An arginine on a strand of the target, 3-methyl-2-oxobutanoate hydroxymethyltransferase from Siphonobacter, hydrogen-bonds to the backbone of a nanobody's CDR3 loop. Around it lie further strands, a helix with a nonpolar face, and loops bearing charged residues. All structures and binding effects described here are computed estimates, and only experiments could confirm them.

Target sequence: MKKIVLTSVLGLSIFSVQAQQTEESAIRAVVDRLFEGMAKKDTNLVRSVFHPSARLQSAFVNRQGQPLLLSQSIDAFVKAIGSIPSDTNIEERLTSCEIRVDDRLATAWAFYEFYANKESSHKGVDAFQFYKTDQGWKIIQLSDTRRK

Starting nanobody: QVQLVESGGGLVQAGGSLRLSCAASGLTFNNYVFAWFRRAPGKEREFVAAISWSDGDLWYADSVKGRFTISRDHAKNTVSLQMNSLRPEDTAVYYCAAIYWFFGTDDTGPSGWWSWGQGTRVTVSA

In silico complex, binder last:
């Protein structure tokens, strides 16, 4: 009786940790697929990681010192990726990525640096929100900061 | 695919003025930065001026401040460069360029980041 109870408690603890790590790995794979799609200019791959309702935003200070919040649709972002010349190299690299999961909602707080033609362009934080659909995790919000 | 067509280049004497125009099509403009670059004979392409389509934020290279004015016209889908007090050193092929704001900020990035027009020649004679 006591041995069965301890095994059940340990089993639940082990399963809970493994489930959490599995979800974090799946969410990280969504982020990695986004950056792969951008680098390859694969508009189908880029679109596939977003929920249809997803929004893109950027929070920054312009040259005039004005704080701005720029909003963009997924359709506009995907079209912009597809319009990048074939000889232009782009790459986004993460220096850290902290993922939190609760049921069908997740977040990632990721420090990034963006490269164009192998030169650093800008850096900041990507703040992701994800929703778990029947087809897997999808991005529902991506907001960033940017600085040089 | 964004398409950019410049017009308005020509021959002008020093001290004179020209107005360049860039017609843009094939994109949703509201999150693009538009810019003018120029290439003098035997030199690398250099930044001249830029404007954010959505909020009108703008900036200039130091060499043209006070003489050149960049502007946008939402109704015509055009970006213009008014060039006043022209100097022989302004002689160049002028290129209209566009970049989605995500890929660039407001700086002179590598030429491969921008979509480019074919250019219009400006010659300023002494």
């Amino acid at each position: 009786m006591k041995k069965i109870v301890l095994t059940s408690v340990l089993g639940l603890s082990i399963f809970s940790v493994q489930a959490q790590q599995t979800e974090e790995s799946a969410i990280r794979a969504v982020v990695d697929r986004l950056f792969e799609g951008m680098a390859k200019k694969d508009t189908n791959l880029v679109r596939s990681v977003f929920h249809p309702s997803a929004r893109l935003q950027s929070a920054f200070v312009n040259r005039q010192g004005q704080p701005l919040l720029l909003s963009q649709s997924i359709d506009a972002f995907v079209k912009a990726i597809g319009s990048i010349p074939s000889d232009t190299n782009i790459e986004e690299r993460l220096t850290s990525c902290e993922i939190r999961v609760d049921d069908r909602l997740a977040t990632a707080w990721a420090f990034y640096e963006f490269y164009a033609n192998k030169e650093s362009s800008h850096k900041g934080v990507d703040a992701f929100q994800f929703y778990k659909t029947d087809q897997g995790w999808k991005i529902i919000q991506l907001s960033d900061t940017r600085r040089k | 695919q964004v398409q950019l067509v410049e017009s308005g280049g020509g021959l002008v004497q020093a001290g004179g003025s020209l107005r360049l125009s860039c017609a843009a099509s094939g994109l949703t403009f509201n999150n693009y930065v538009f810019a003018w670059f120029r290439r003098a004979p035997g030199k690398e392409r250099e930044f001249v001026a830029a404007i954010s389509w959505s909020d009108g934020d703008l900036w200039y290279a130091d060499s043209v401040k006070g003489r050149f004015t960049i502007s946008r016209d939402h109704a015509k889908n055009t970006v213009s460069l008014q060039m006043n007090s022209l100097r022989p050193e302004d002689t160049a092929v002028y290129y209209c360029a566009a970049i989605y704001w995500f890929f660039g900020t407001d700086d002179t990035g590598p030429s491969g980041w921008w979509s480019w027009g074919q250019g219009t020649r400006v010659t300023v004679s002494a």

Numbering runs sequentially along each chain, without an antibody scheme. The arginine is R146, and at the start it holds the backbone of binder W101, F102 and G104.

## Mutant 1: G109->R

The CDR3 mutation G109->R is predicted to be helpful. Glycine has no lasting contact, whereas arginine forms a salt bridge with target E119, a likely source of the gain. Binder W114 also settles against target I84 and P85, while binder W113 leaves target A116. R109 is carried forward.

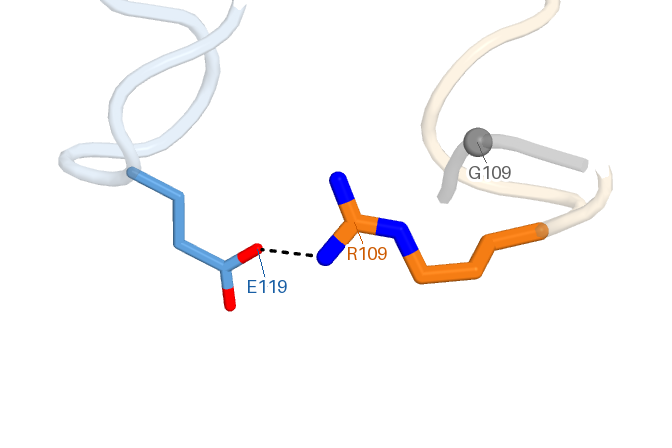
G109->R beside target E119, with the old residue in gray, the new one in orange and the target in blue. Here and below, any dashes link polar atoms that lie close in one sampled model; a bond that most other predictions lack is treated as absent in the text.

## Mutant 2: D57->S

In CDR2, D57->S is computed to be about neutral and is not kept. Serine still touches target N62 but gives up aspartate's contact and backbone hydrogen bond with target R63, which suggests that this link contributes little.

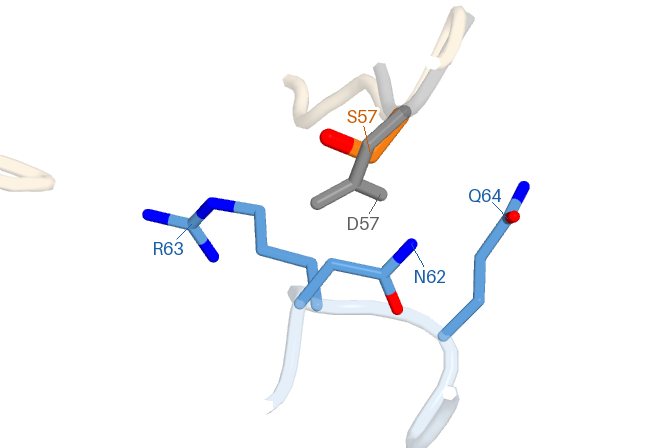
D57->S near target N62, R63 and Q64.

## Mutant 3: Y100->D

Y100->D is predicted to be harmless but no improvement, so tyrosine stays. This CDR3 residue keeps its hydrogen bond to target Q72 and its contact with A80, while losing its packing against Q72 and F77. The ring itself appears dispensable.

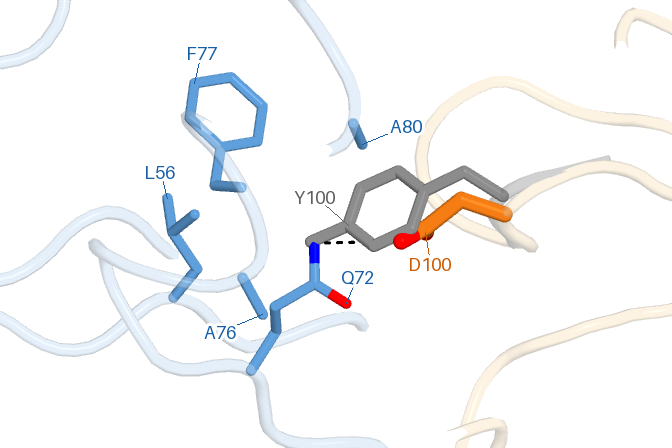
Y100->D with target Q72, F77 and A80.

## Mutant 4: Y32->R

The CDR1 mutation Y32->R is computed to be unfavorable and is dropped. Tyrosine only grazes A80 and S83 of the target helix. Arginine hydrogen-bonds to S83, but binder D55 loses its bond to target N62. The new bond may not repay that loss and the cost of restraining a long, charged side chain.

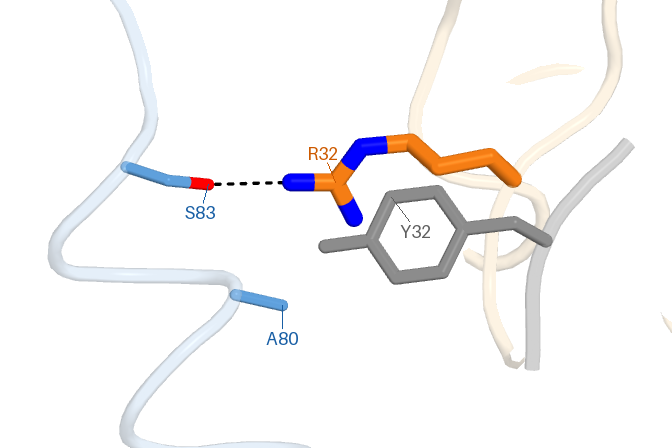
Y32->R beside target A80 and S83.

## Mutant 5: D57->H/T105->Y

Together, D57->H/T105->Y are computed to be favorable. In CDR2, residue 57 shifts from target N62 and R63 to Q66 and L68. In CDR3, threonine touches target S121 and H122, whereas tyrosine lies across F60, N62, L68 and L70, a largely nonpolar strand surface that plausibly suits a ring.

Binder D106 also gains a hydrogen bond to the target R63 backbone, and binder D107 a salt bridge with target K148, although binder D55 and F103 lose contacts. Neither mutation can be credited alone, and both are carried forward.

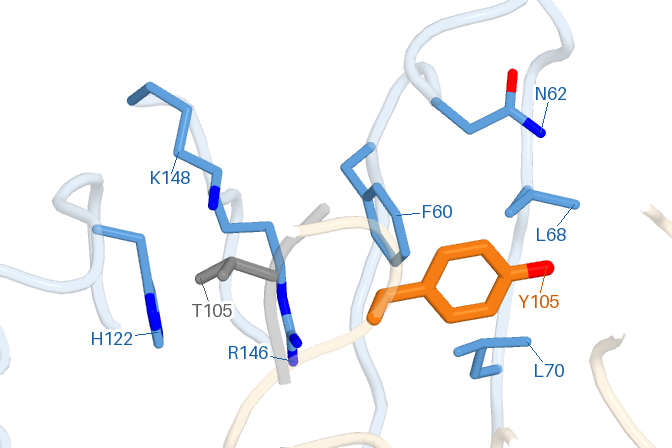
T105->Y with target F60, N62, L68, L70 and H122.

## Mutant 6: D106->R

Reversing a CDR3 charge with D106->R is predicted to be very harmful. Aspartate rests against target R63 and hydrogen-bonds to its backbone. Arginine bonds to the target V61 backbone instead, yet remains beside R63, where like charges probably repel. Binder H57, W59 and Y105 also lose contacts, and gains elsewhere evidently do not compensate. D106 stays.

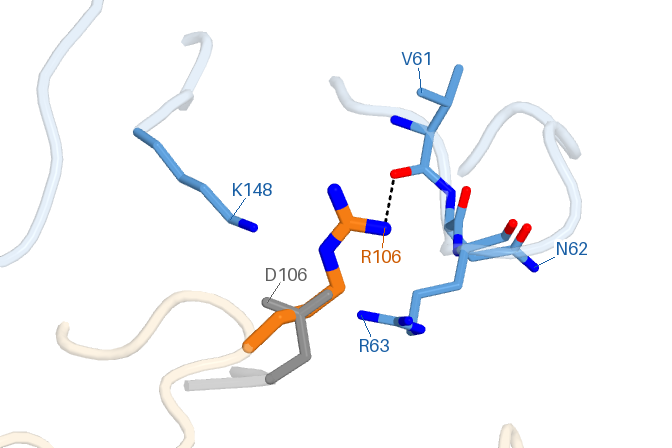
D106->R among target V61, N62, R63 and K148.

## Mutant 7: Y105->W

Y105->W is computed to be unfavorable, so tyrosine is retained. Tryptophan keeps target F60 but exchanges N62, L68 and L70 for H122, R146 and K148. The larger ring seems to fit poorly on the leucine surface, ending up among more polar neighbors. Binder F103 also trades target F77 for target F114.

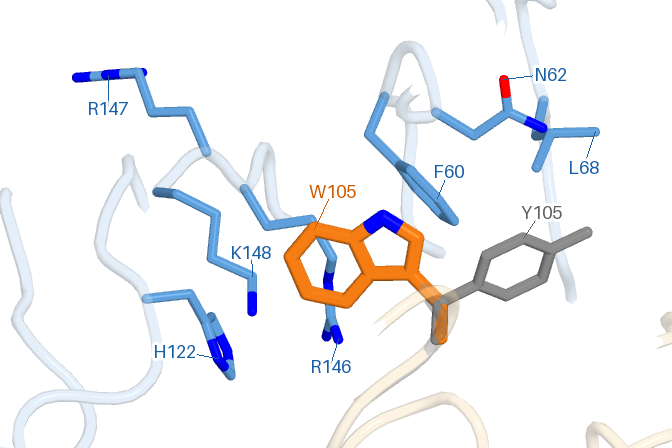
Y105->W with target F60, N62, L68, H122, R146 and K148.

## Mutant 8: W59->Q

Little change is predicted for W59->Q, which is not adopted. Tryptophan at this CDR2 position touches target Q64, and glutamine touches the adjacent R63. This polar loop apparently does not need an aromatic partner.

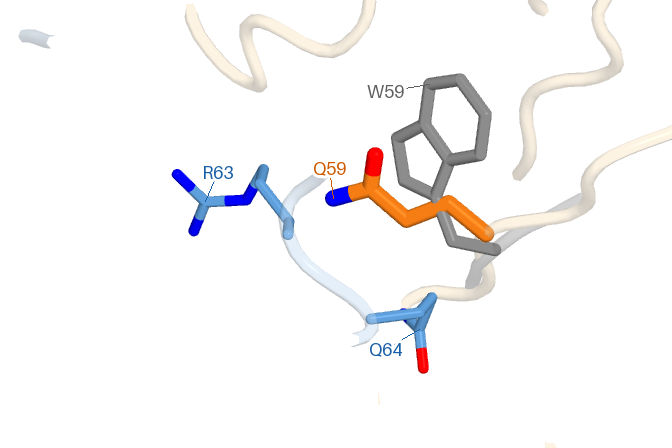
W59->Q beside target R63 and Q64.

## Mutant 9: W101->Q

W101->Q is predicted to be helpful and joins the best design so far. Glutamine loses target S71 but preserves the contact with L70 and the backbone hydrogen bond to R146. Its CDR3 neighbor F102 now reaches target L70 and S71, so removing bulk may let that ring seat better.

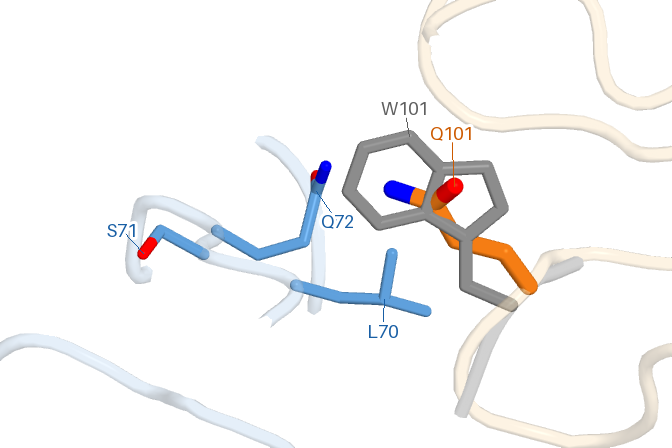
W101->Q near target L70, S71 and Q72.

## Mutant 10: W114->F

Late in CDR3, W114->F is computed to be favorable and is carried forward. Phenylalanine keeps target I84, T88, I90 and A116, while letting go of P85 and the target's own F114. A smaller, wholly nonpolar ring may suit this patch, though the contacts alone do not explain the gain.

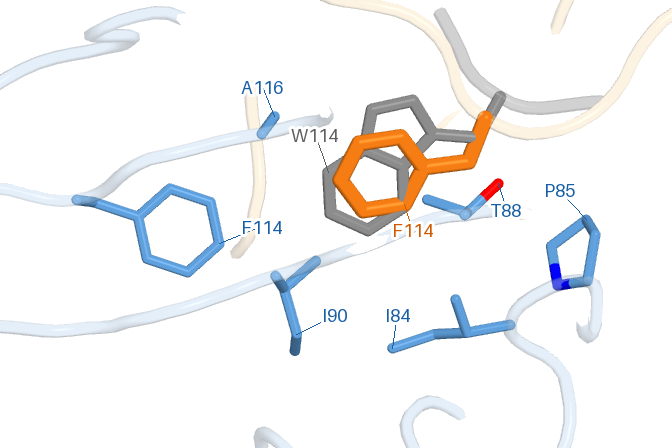
Binder W114->F among target I84, P85, T88, I90, F114 and A116.

## Mutant 11: W59->Y

W59->Y is predicted to be harmless, without enough benefit to be kept. Like glutamine, tyrosine moves from target Q64 to R63, and binder S111 gains a backbone hydrogen bond to target N117. Position 59 again looks tolerant.

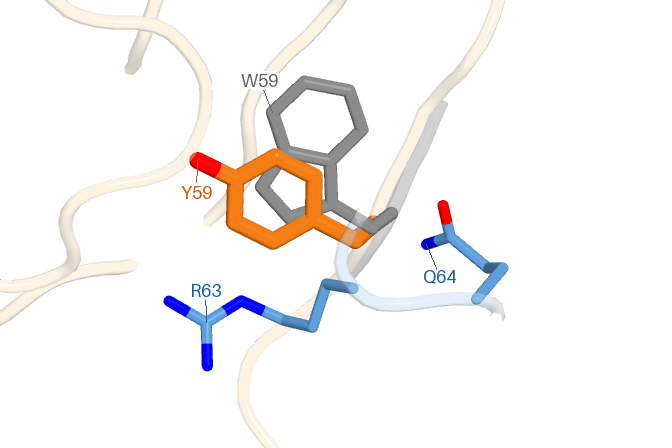
W59->Y beside target R63 and Q64.

## Mutant 12: Q101->N

The computed effect of Q101->N is negligible, and glutamine stays. The shorter amide retains the links to target L70 and R146 and adds a hydrogen bond to Q72, while binder Y100 gains contacts with the target helix. New hydrogen bonds may merely replace those made with water.

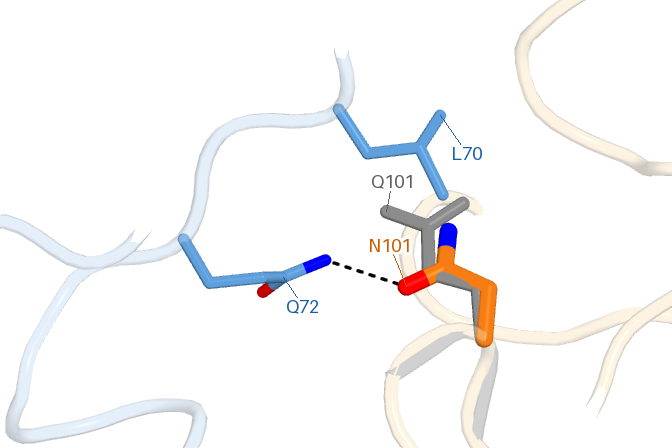
Q101->N with target L70 and Q72.

## Mutant 13: D55->I

In CDR2, D55->I is computed to be roughly neutral and is set aside. Aspartate only brushes target L68 and L70, and isoleucine only L70, so the position is probably too peripheral to reward a nonpolar group. A new hydrogen bond from binder H57 to target N62 brings no evident benefit.

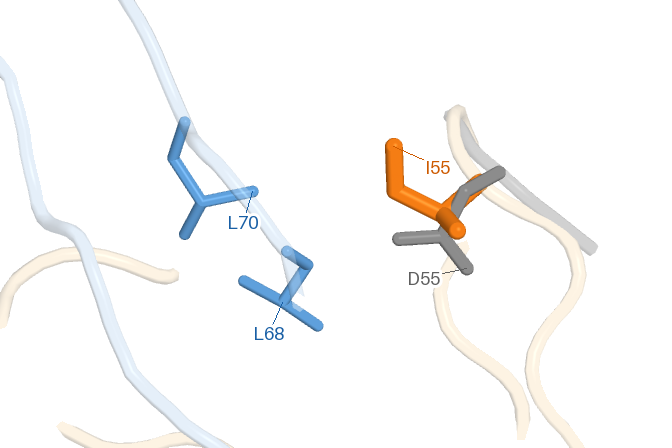
D55->I near target L68 and L70.

## Mutant 14: F103->V

F103->V is predicted to be strongly harmful and is rejected. The CDR3 phenylalanine covers F77, A80, I81 and I84, on and just beyond the target helix. Valine loses all of these and touches only target F114. Nonpolar character without the ring's reach appears insufficient.

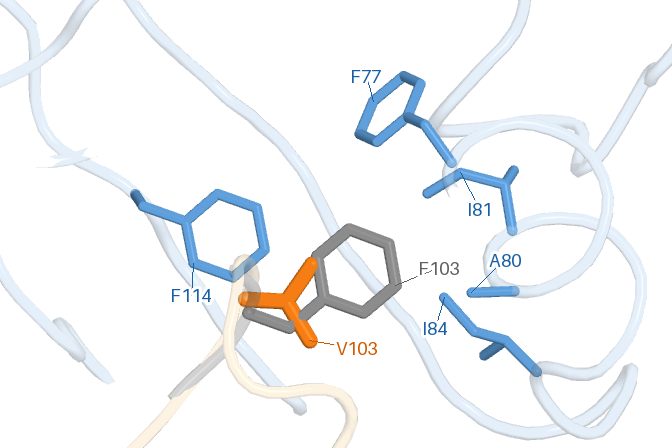
F103->V with target F77, A80, I81, I84 and F114.

## Mutant 15: S111->F

The CDR3 mutation S111->F is computed to be highly unfavorable, so serine remains. Its hydroxyl hydrogen-bonds to target E119, whereas phenylalanine presses against A116 and E119, probably shielding the carboxylate from water without offering a partner. Binder N31, H57 and W59 also lose contacts, suggesting a wider shift.

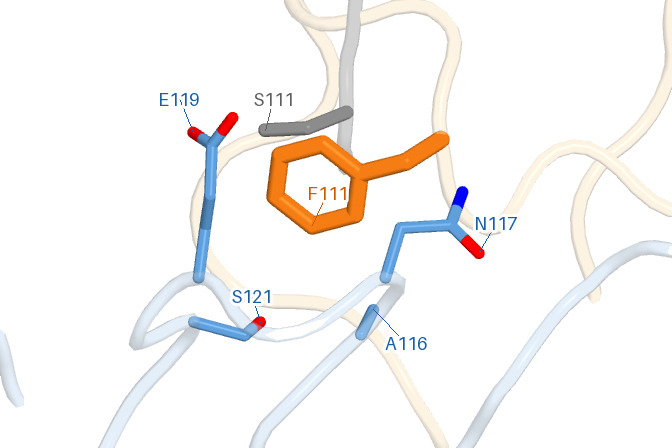
S111->F among target A116, N117, E119 and S121.

## Mutant 16: F102->M

F102->M is predicted to be harmless but no better, leaving the best design so far unchanged. Methionine keeps this CDR3 position against target L56, Q57, S58 and Q72, though not L70 and S71, and binder Y100 gains a hydrogen bond to the target F77 backbone. A flexible nonpolar chain seems an adequate substitute here.

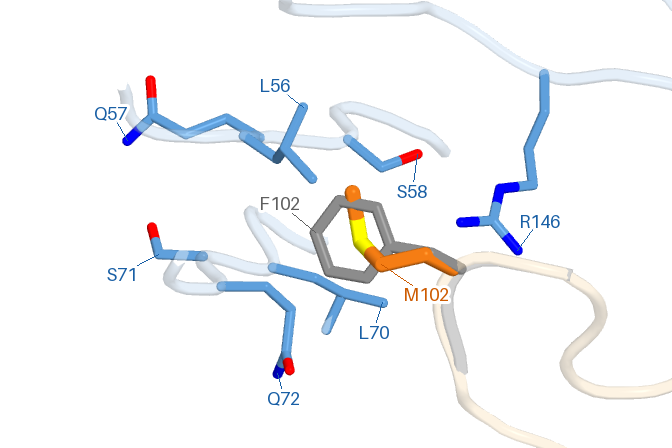
F102->M with target L56, Q57, S58, L70, S71 and Q72.

## The overall best design and what the site favors

The best design overall is mutant 10, which carries D57->H/W101->Q/T105->Y/G109->R/W114->F and is computed to be far more favorable than the start.

Final sequence: QVQLVESGGGLVQAGGSLRLSCAASGLTFNNYVFAWFRRAPGKEREFVAAISWSDGHLWYADSVKGRFTISRDHAKNTVSLQMNSLRPEDTAVYYCAAIYQFFGYDDTRPSGWFSWGQGTRVTVSA

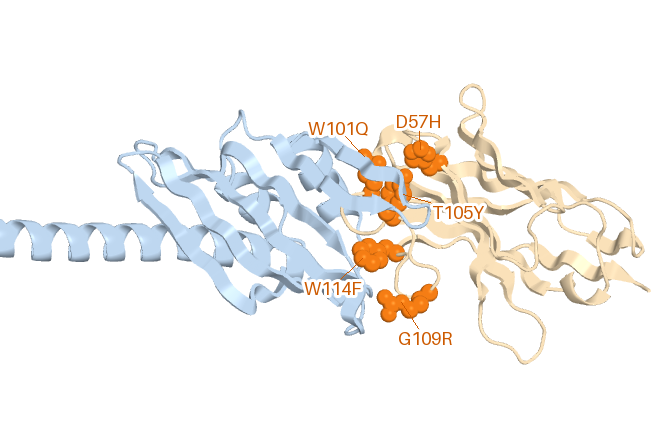
The final complex, with the target in pale blue, the binder in pale orange and side chains that differ from the start as orange spheres.

The predictions favor an interface carried by CDR3, with rings sized to their patches: binder F103 on the nonpolar helix face, Y105 over target F60 and L68 (introduced together with binder H57), and binder F114 against target I84, I90 and A116. Position 102 accepts phenylalanine or methionine. At 101, a modest amide is preferred to tryptophan, with the backbone still bonded to target R146.

Around these, the predictions favor complementary polar groups: binder R109 and S111 at target E119, and binder D106 beside target R63. Binder positions 55, 59 and 100 tolerate the mutations tried. The changes to avoid, as modelled, are shrinking 103 to valine, enlarging 105 to tryptophan, placing arginine at 32 or 106, and replacing the small hydroxyl at 111 with a bulky ring.